# Fitting an antibody to a halobacterial output domain

The surface this antibody Fv covers is made of helices and adjoining loops, where acidic side chains lie among tyrosines and small hydrophobic patches. It belongs to the target, a halobacterial output domain-containing protein from Halobacteria, and the sequence here may be just one domain of it.

Target sequence: MTKTDVVTSVVKAVAAQDGVEPAELDLLYEYIDPEILENLCDQEKGDWNFTFQYSDHQVTLTHEGQIFVDGVLHTTSVSTTGE

Starting antibody: VH: EVQLQESGPSLVKPSQTLSLTCSVTGDSMTYNHWSWIRKFPGNKLEYMGYIYNEELIYYHPSLKSRISITRDTSKNQYYLQLNSVTTEDTATYYCASIQRPVWGAGTTVTVSS VL: DIVLTQSPATLSVTPGDSVSLSCRASQSVLNFLHWYQQKSHESPRLLIKYANELESGIPSRFSGSGSGTDFTLSINSVETEDFGMYFCQQEKKAPITFGGGTKLEIK

Residues are numbered sequentially along each chain, without an antibody numbering scheme. All structures and outcomes here are computed rather than measured, so real binding may differ.

## Design 1

What happens with heavy-chain N to D at position 53 and L to Q at position 56?

The design ranks far lower than the starting antibody, which stays in place. Originally, heavy-chain N53 hydrogen bonds to target T8, and heavy-chain L56 rests against target V11. The new complex cannot be modelled reliably, so its contacts are unknown. Adding an acid near an acidic surface and making a hydrophobic contact polar are both plausible costs.

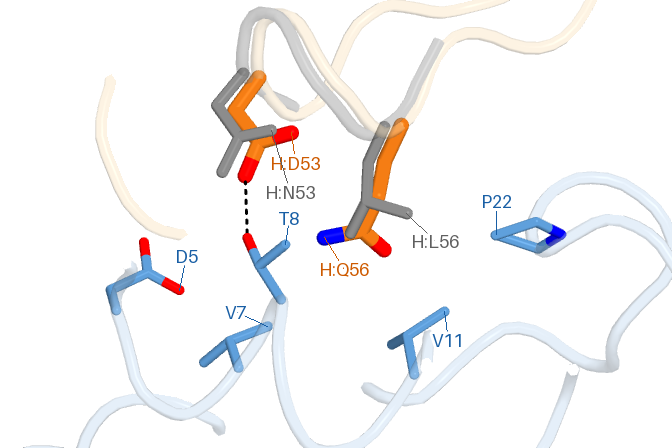
Heavy-chain N to D at position 53 and L to Q at position 56, with old side chains gray, new ones orange, and target D5, V7, T8, V11 and P22 blue. Here and below, any dashes link polar atoms that lie close in one sampled model; only those that persist from model to model count as bonds in the text.

## Design 2

How does heavy-chain T to N at position 30 fare alongside light-chain E to S at position 91?

The pair is predicted to be beneficial, and both substitutions are carried forward. Heavy-chain position 30 has no stable target contact with either residue. Light-chain E91 hydrogen bonds to target Y29 but holds its negative charge close to target E30, whereas the neutral serine hydrogen bonds to E30. Relief of that repulsion is the likely benefit, though the two changes are not separated. The gain comes despite the loss of a salt bridge between heavy-chain E55 and target K12.

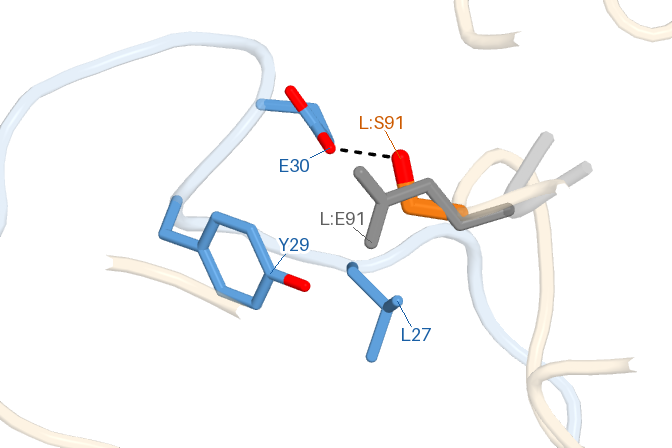
Light-chain E to S at position 91, beside target L27, Y29 and E30.

## Design 3

What follows from heavy-chain E to W at position 55 and light-chain L to M at position 30?

The result is predicted to be neutral, and the best design so far is unchanged. Heavy-chain position 55 only grazes target T8 and K12 before and after, and light-chain position 30 does the same with target Y31. These residues seem too peripheral for the new side chains to add much.

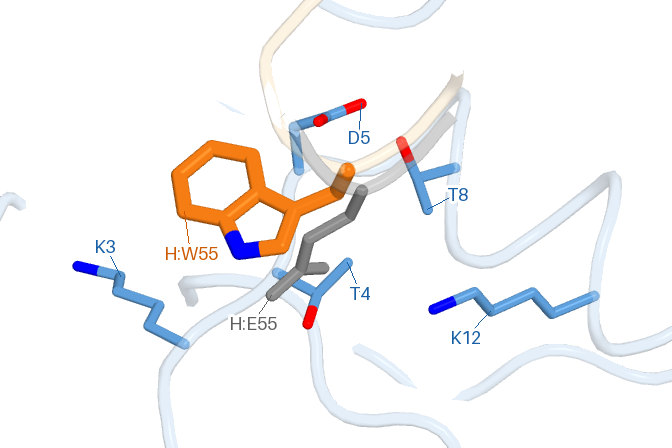
Heavy-chain E to W at position 55, near target K3, T4, D5, T8 and K12.

## Design 4

Where do heavy-chain Y to H at position 31 and N to Q at position 53 leave the design?

It ranks lower than the best design so far. Heavy-chain H31 hydrogen bonds to target E38 but gives up the tyrosine's packing against target E35 and E38. Heavy-chain N53 hydrogen bonds to target D5 and T8, while the longer glutamine merely brushes target T4. Either loss could be responsible.

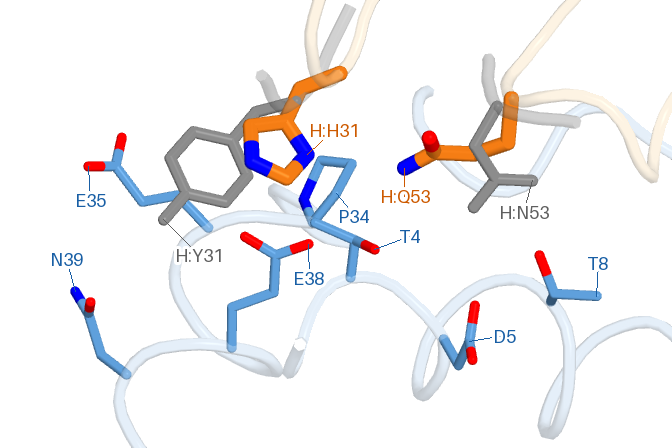
Heavy-chain Y to H at position 31 and N to Q at position 53, with target T4, D5, T8, E35 and E38.

## Design 5

What is the effect of light-chain K to S at position 92 alone?

Predicted affinity is lower. Light-chain K92 lies against target D26, forms a salt bridge with it, and shares a backbone hydrogen bond with target L27. Serine hardly reaches either residue, which suggests that this acidic loop favors lysine's length and positive charge.

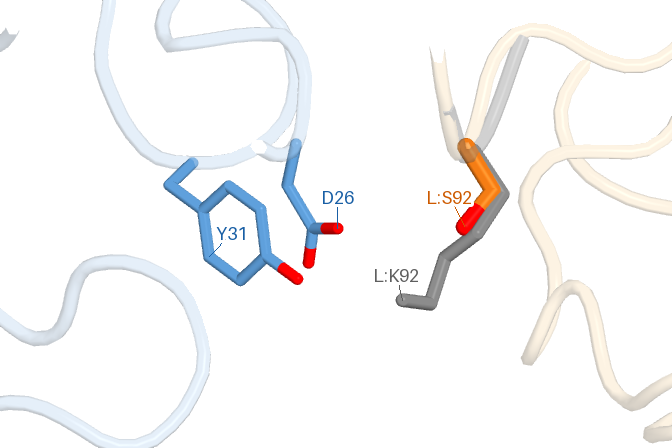
Light-chain K to S at position 92, with target D26 and Y31.

## Design 6

How does the design respond to heavy-chain Q to N at position 99 with light-chain S to E at position 91?

It is inferior by the score. Heavy-chain position 99 stays against target Y29 with either amide. Restoring light-chain E91 replaces serine's hydrogen bond to target E30 with a close approach of like charges. That is the more visible explanation, although the heavy-chain change may contribute.

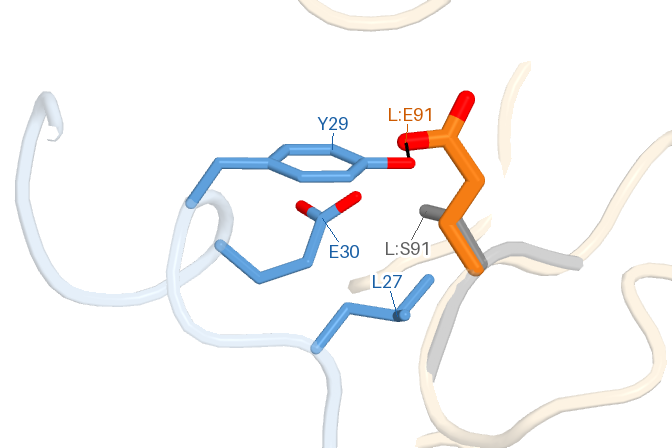
Light-chain S to E at position 91, beside target L27, Y29 and E30.

## Design 7

What comes of heavy-chain Y to W at position 58 and light-chain S to W at position 91?

This design is predicted to bind far worse. Beforehand, heavy-chain Y58 sits against target A23, and light-chain S91 hydrogen bonds to target E30. No dependable arrangement emerges afterward, so crowding by the bulky tryptophans is only a guess.

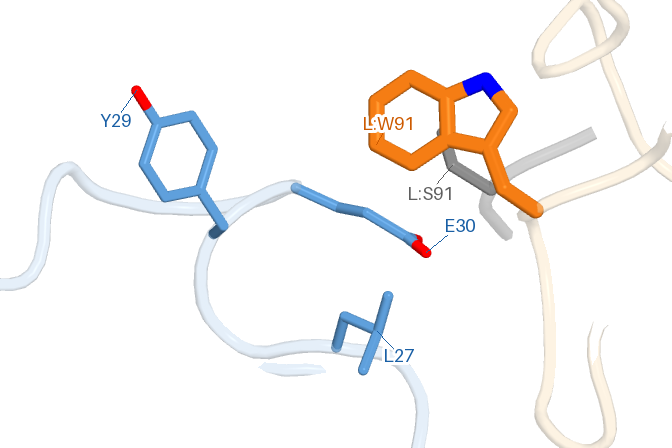
Light-chain S to W at position 91, with target L27, Y29 and E30.

## Design 8

How do heavy-chain Y to F at position 31 and light-chain F to G at position 32 compare with the best design so far?

Together they are predicted to be deleterious. Heavy-chain F31 keeps the ring packing against target E35 and E38. Light-chain G32, having no side chain, loses the contacts with target E30 and Y31, and light-chain K92 stops packing against target D26. Glycine's flexibility may unsettle the area, but a cost from the missing tyrosine hydroxyl cannot be excluded.

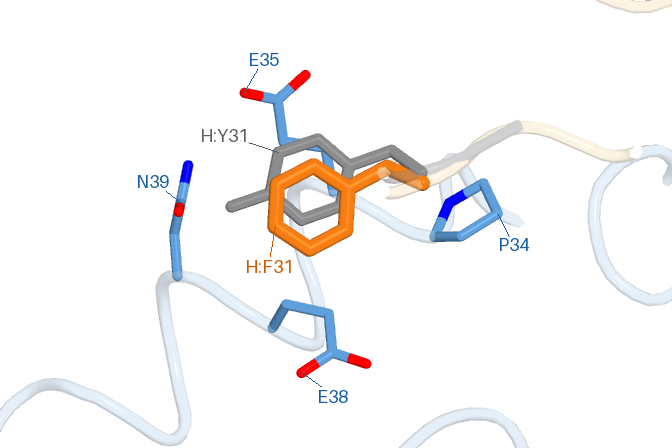
Heavy-chain Y to F at position 31, near target P34, E35, E38 and N39.

## Design 9

What results from heavy-chain Y to T at position 31 and Y to V at position 52?

The design ranks lower. Heavy-chain T31 remains engaged, touching target P34 and hydrogen bonding to target E38. Heavy-chain V52, however, loses the tyrosine's contacts with target V7 and P34. Valine is hydrophobic but probably too short to reach this patch.

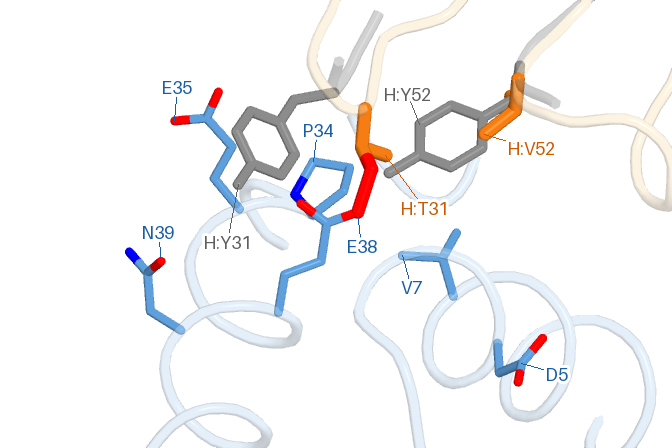
Heavy-chain Y to T at position 31 and Y to V at position 52, with target V7, P34, E35 and E38.

## Design 10

What about heavy-chain Y to R at position 52 with light-chain K to L at position 93?

Predicted affinity is lower. Heavy-chain R52 makes salt bridges with target D5 and E38 and still meets target V7, but no longer P34. Light-chain L93 settles against target D26, which the lysine only skims. Elsewhere, heavy-chain Y31 loses its packing with target E35, as does light-chain S91 with target E30. The new charge pairs apparently do not repay the lost fit.

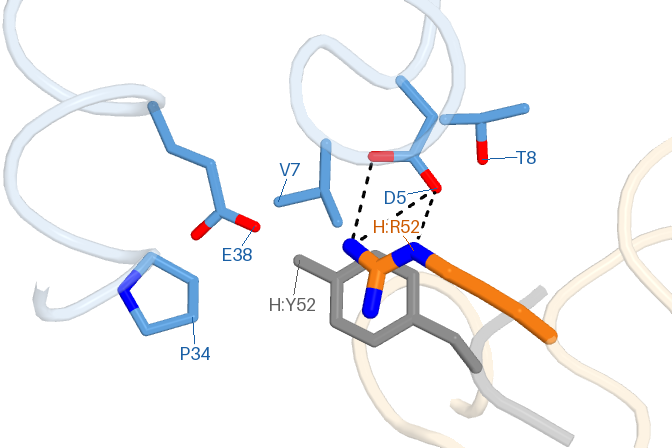
Heavy-chain Y to R at position 52, among target D5, V7, T8, P34 and E38.

## Design 11

How does heavy-chain L to I at position 56 fare by itself?

It is predicted to bind worse. Both isomers lie against target T8 and V11, so the contacts do not explain the difference. Isoleucine branches closer to the backbone, which may suit the site less well.

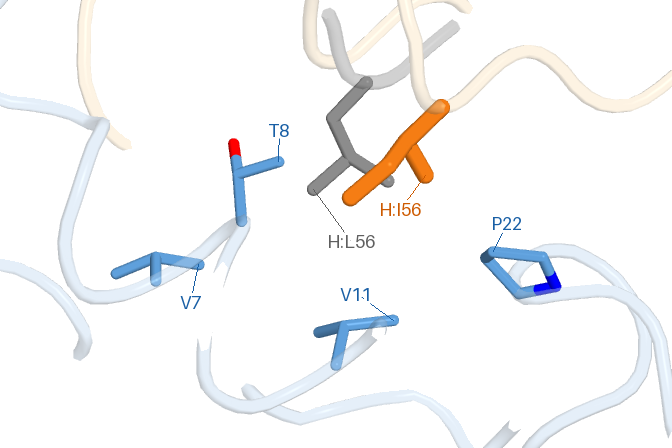
Heavy-chain L to I at position 56, with target V7, T8, V11 and P22.

## Design 12

What does light-chain F to N at position 32 do?

The design ranks about the same, and the substitution is not kept. The phenylalanine lies against target E30 and Y31, while asparagine makes only glancing contact with E30. The ring's packing therefore seems dispensable, and its loss alone is unlikely to explain design 8.

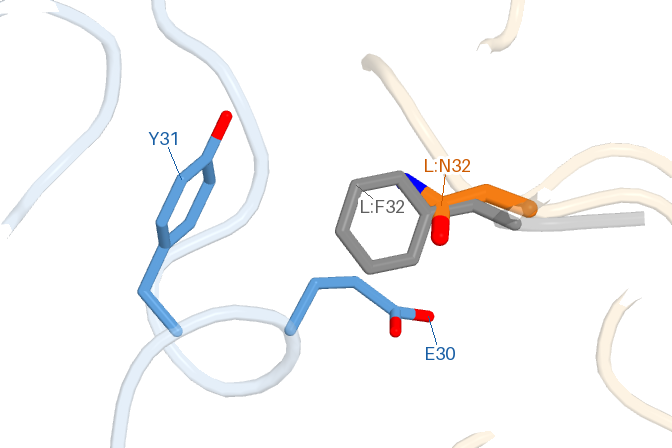
Light-chain F to N at position 32, beside target E30 and Y31.

## Design 13

Where do light-chain S to N at position 91 and K to L at position 92 lead?

They give a design that is far inferior by the score. The original residues supply a hydrogen bond to target E30 and a salt bridge to target D26. Leucine cannot form that bridge, and asparagine needs more room than serine. The modelled placement is too uncertain to show which matters more.

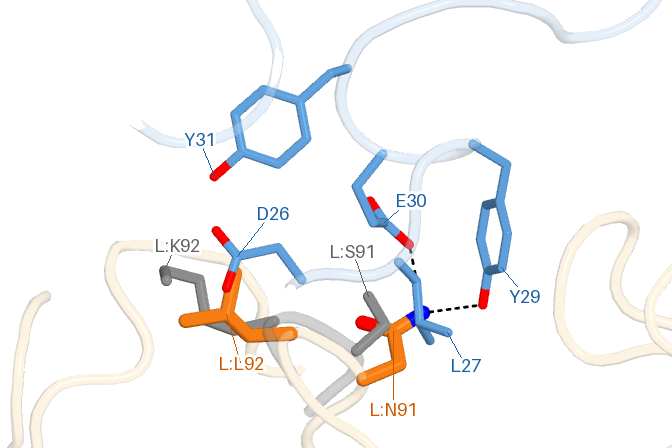
Light-chain S to N at position 91 and K to L at position 92, with target D26, L27, Y29, E30 and Y31.

## Design 14

What is the outcome of heavy-chain H to Y at position 33?

Predicted affinity is far higher, and this becomes the best design so far. Both rings lie against target Y29, and nearby heavy-chain Y31 gains contact with target P34. As the only substitution, the tyrosine earns the credit. Its larger ring may fill the space beside target Y29 more fully, though the modest change in contacts does not account for so large a gain.

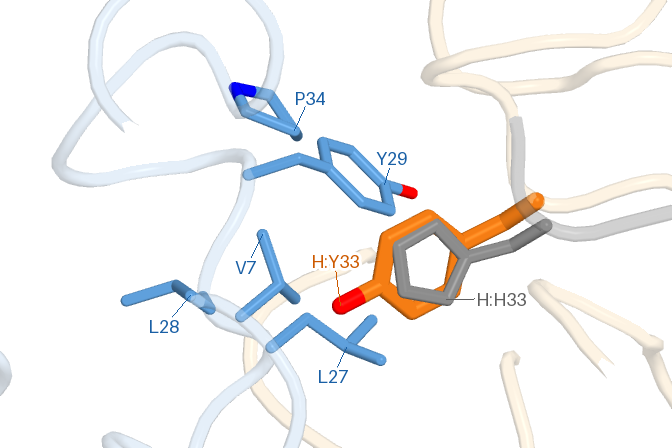
Heavy-chain H to Y at position 33, with target V7, L27, L28, Y29 and P34.

## Design 15

How do heavy-chain Y to K at position 52 and Q to I at position 99 perform?

The design ranks far lower than the best design so far. Heavy-chain K52 trades tyrosine's hydrogen bond to target E38 for a salt bridge, but abandons the packing against target V7 and P34. Heavy-chain I99 keeps contact with target Y29 and adds P34, which heavy-chain Y31 loses. As in designs 9 and 10, removing the ring at position 52 is a likely cost, though each case includes another substitution.

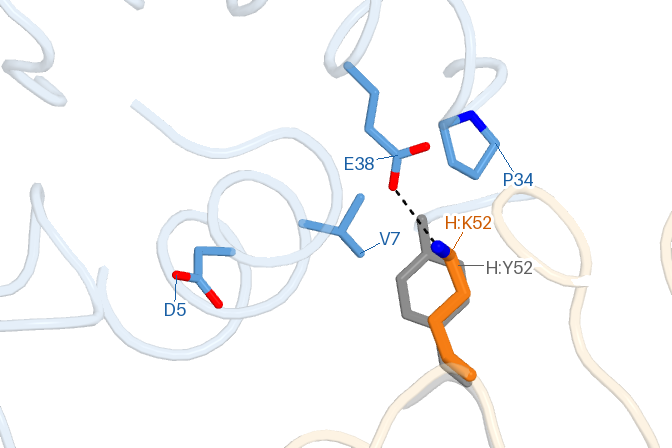
Heavy-chain Y to K at position 52, near target D5, V7, P34 and E38.

## Design 16

What happens with heavy-chain I to D at position 98 and Q to N at position 99?

The design is predicted to bind better, and both substitutions are carried forward. Heavy-chain I98 scarcely meets target Y29, whereas D98 packs against it. Heavy-chain N99 retains its predecessor's contact with that ring. A closer fit around target Y29 may outweigh heavy-chain Y31 losing contact with target P34. Asparagine also appears in the lower-ranked design 6, so its own contribution is unclear.

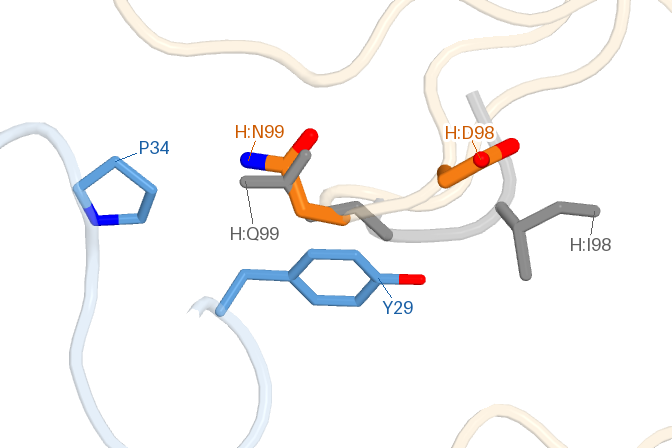
Heavy-chain I to D at position 98 and Q to N at position 99, beside target Y29 and P34.

## Design 17

What follows from heavy-chain Y to E at position 33 with light-chain Y to W at position 50?

The pair is predicted to be strongly deleterious. Heavy-chain E33 still touches target Y29, but puts a negative charge in place of an aromatic ring. Light-chain W50 keeps a hydrogen bond to target E30 without the former packing. Heavy-chain Y52 also loses its bond to target E38, and light-chain K93 its contacts with target E24 and D26. Design 14 makes position 33 a reasonable suspect, though either change could matter.

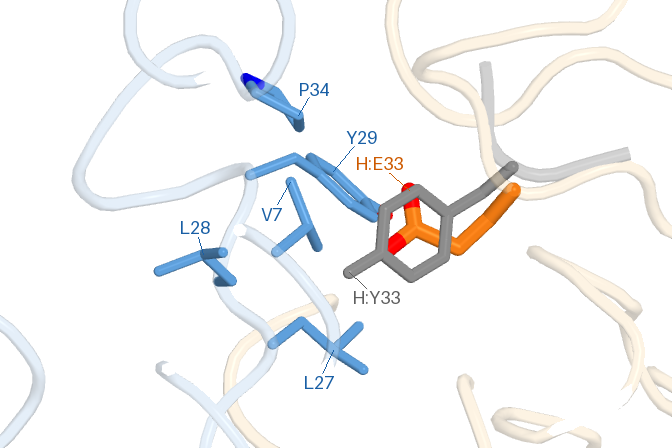
Heavy-chain Y to E at position 33, with target V7, L27, L28, Y29 and P34.

## Design 18

How does the design fare with heavy-chain Y to Q at position 50 and N to T at position 99?

It ranks lower. Heavy-chain position 50 only brushes target L27 with either residue, heavy-chain T99 stays against target Y29, and heavy-chain Y33 gains contact with target P34. These contacts offer no clear reason for the decline.

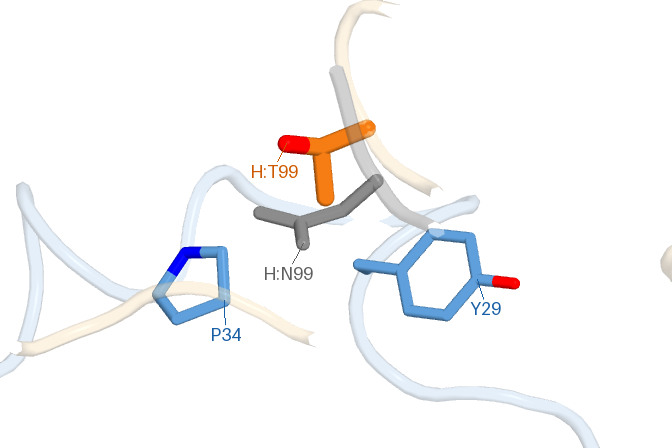
Heavy-chain N to T at position 99, beside target Y29 and P34.

## What this target wants from a binder

Design 16 is the best overall and ranks far higher than the starting antibody. Its heavy-chain substitutions are T to N at position 30, H to Y at position 33, I to D at position 98 and Q to N at position 99. It also carries light-chain E to S at position 91.

Final antibody: VH: EVQLQESGPSLVKPSQTLSLTCSVTGDSMNYNYWSWIRKFPGNKLEYMGYIYNEELIYYHPSLKSRISITRDTSKNQYYLQLNSVTTEDTATYYCASDNRPVWGAGTTVTVSS VL: DIVLTQSPATLSVTPGDSVSLSCRASQSVLNFLHWYQQKSHESPRLLIKYANELESGIPSRFSGSGSGTDFTLSINSVETEDFGMYFCQQSKKAPITFGGGTKLEIK

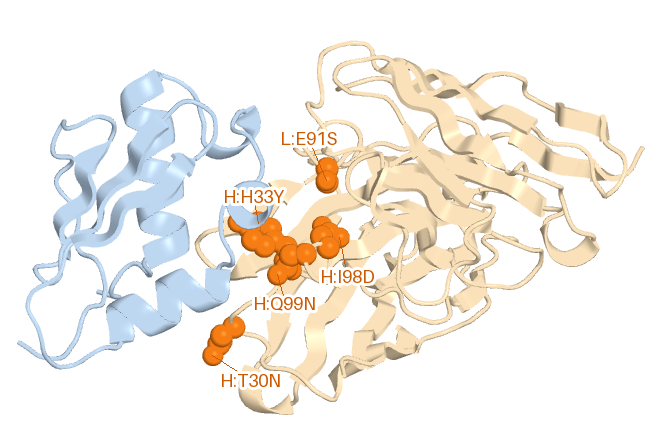
The whole final complex, with the target pale blue, the binder pale orange, and side chains that differ from the start as orange spheres.

The predictions favor close packing around target Y29, most clearly through tyrosine at heavy-chain position 33, supported by the short polar pair of heavy-chain D98 and N99. They also favor keeping heavy-chain Y52, whose ring covers target V7 and P34 while it hydrogen bonds to E38, and heavy-chain L56 against target V11. Heavy-chain Y31 on target E35 and E38, heavy-chain N53 bonded to target D5, and heavy-chain Y58 on target A23 complete this side, although none is tested alone.

Along the target's acidic stretch, the predictions favor a long, positive light-chain K92 at target D26, and neutral hydrogen bond donors, light-chain S91 and Y50, at target E30.

They disfavor serine at light-chain position 92 and isoleucine at heavy-chain position 56. Paired substitutions also argue against acidic or bulky residues at light-chain position 91, an acid at heavy-chain position 33, and loss of the ring at heavy-chain position 52. Extra salt bridges are a poor guide by themselves, since several designs gain them and are still predicted to bind worse.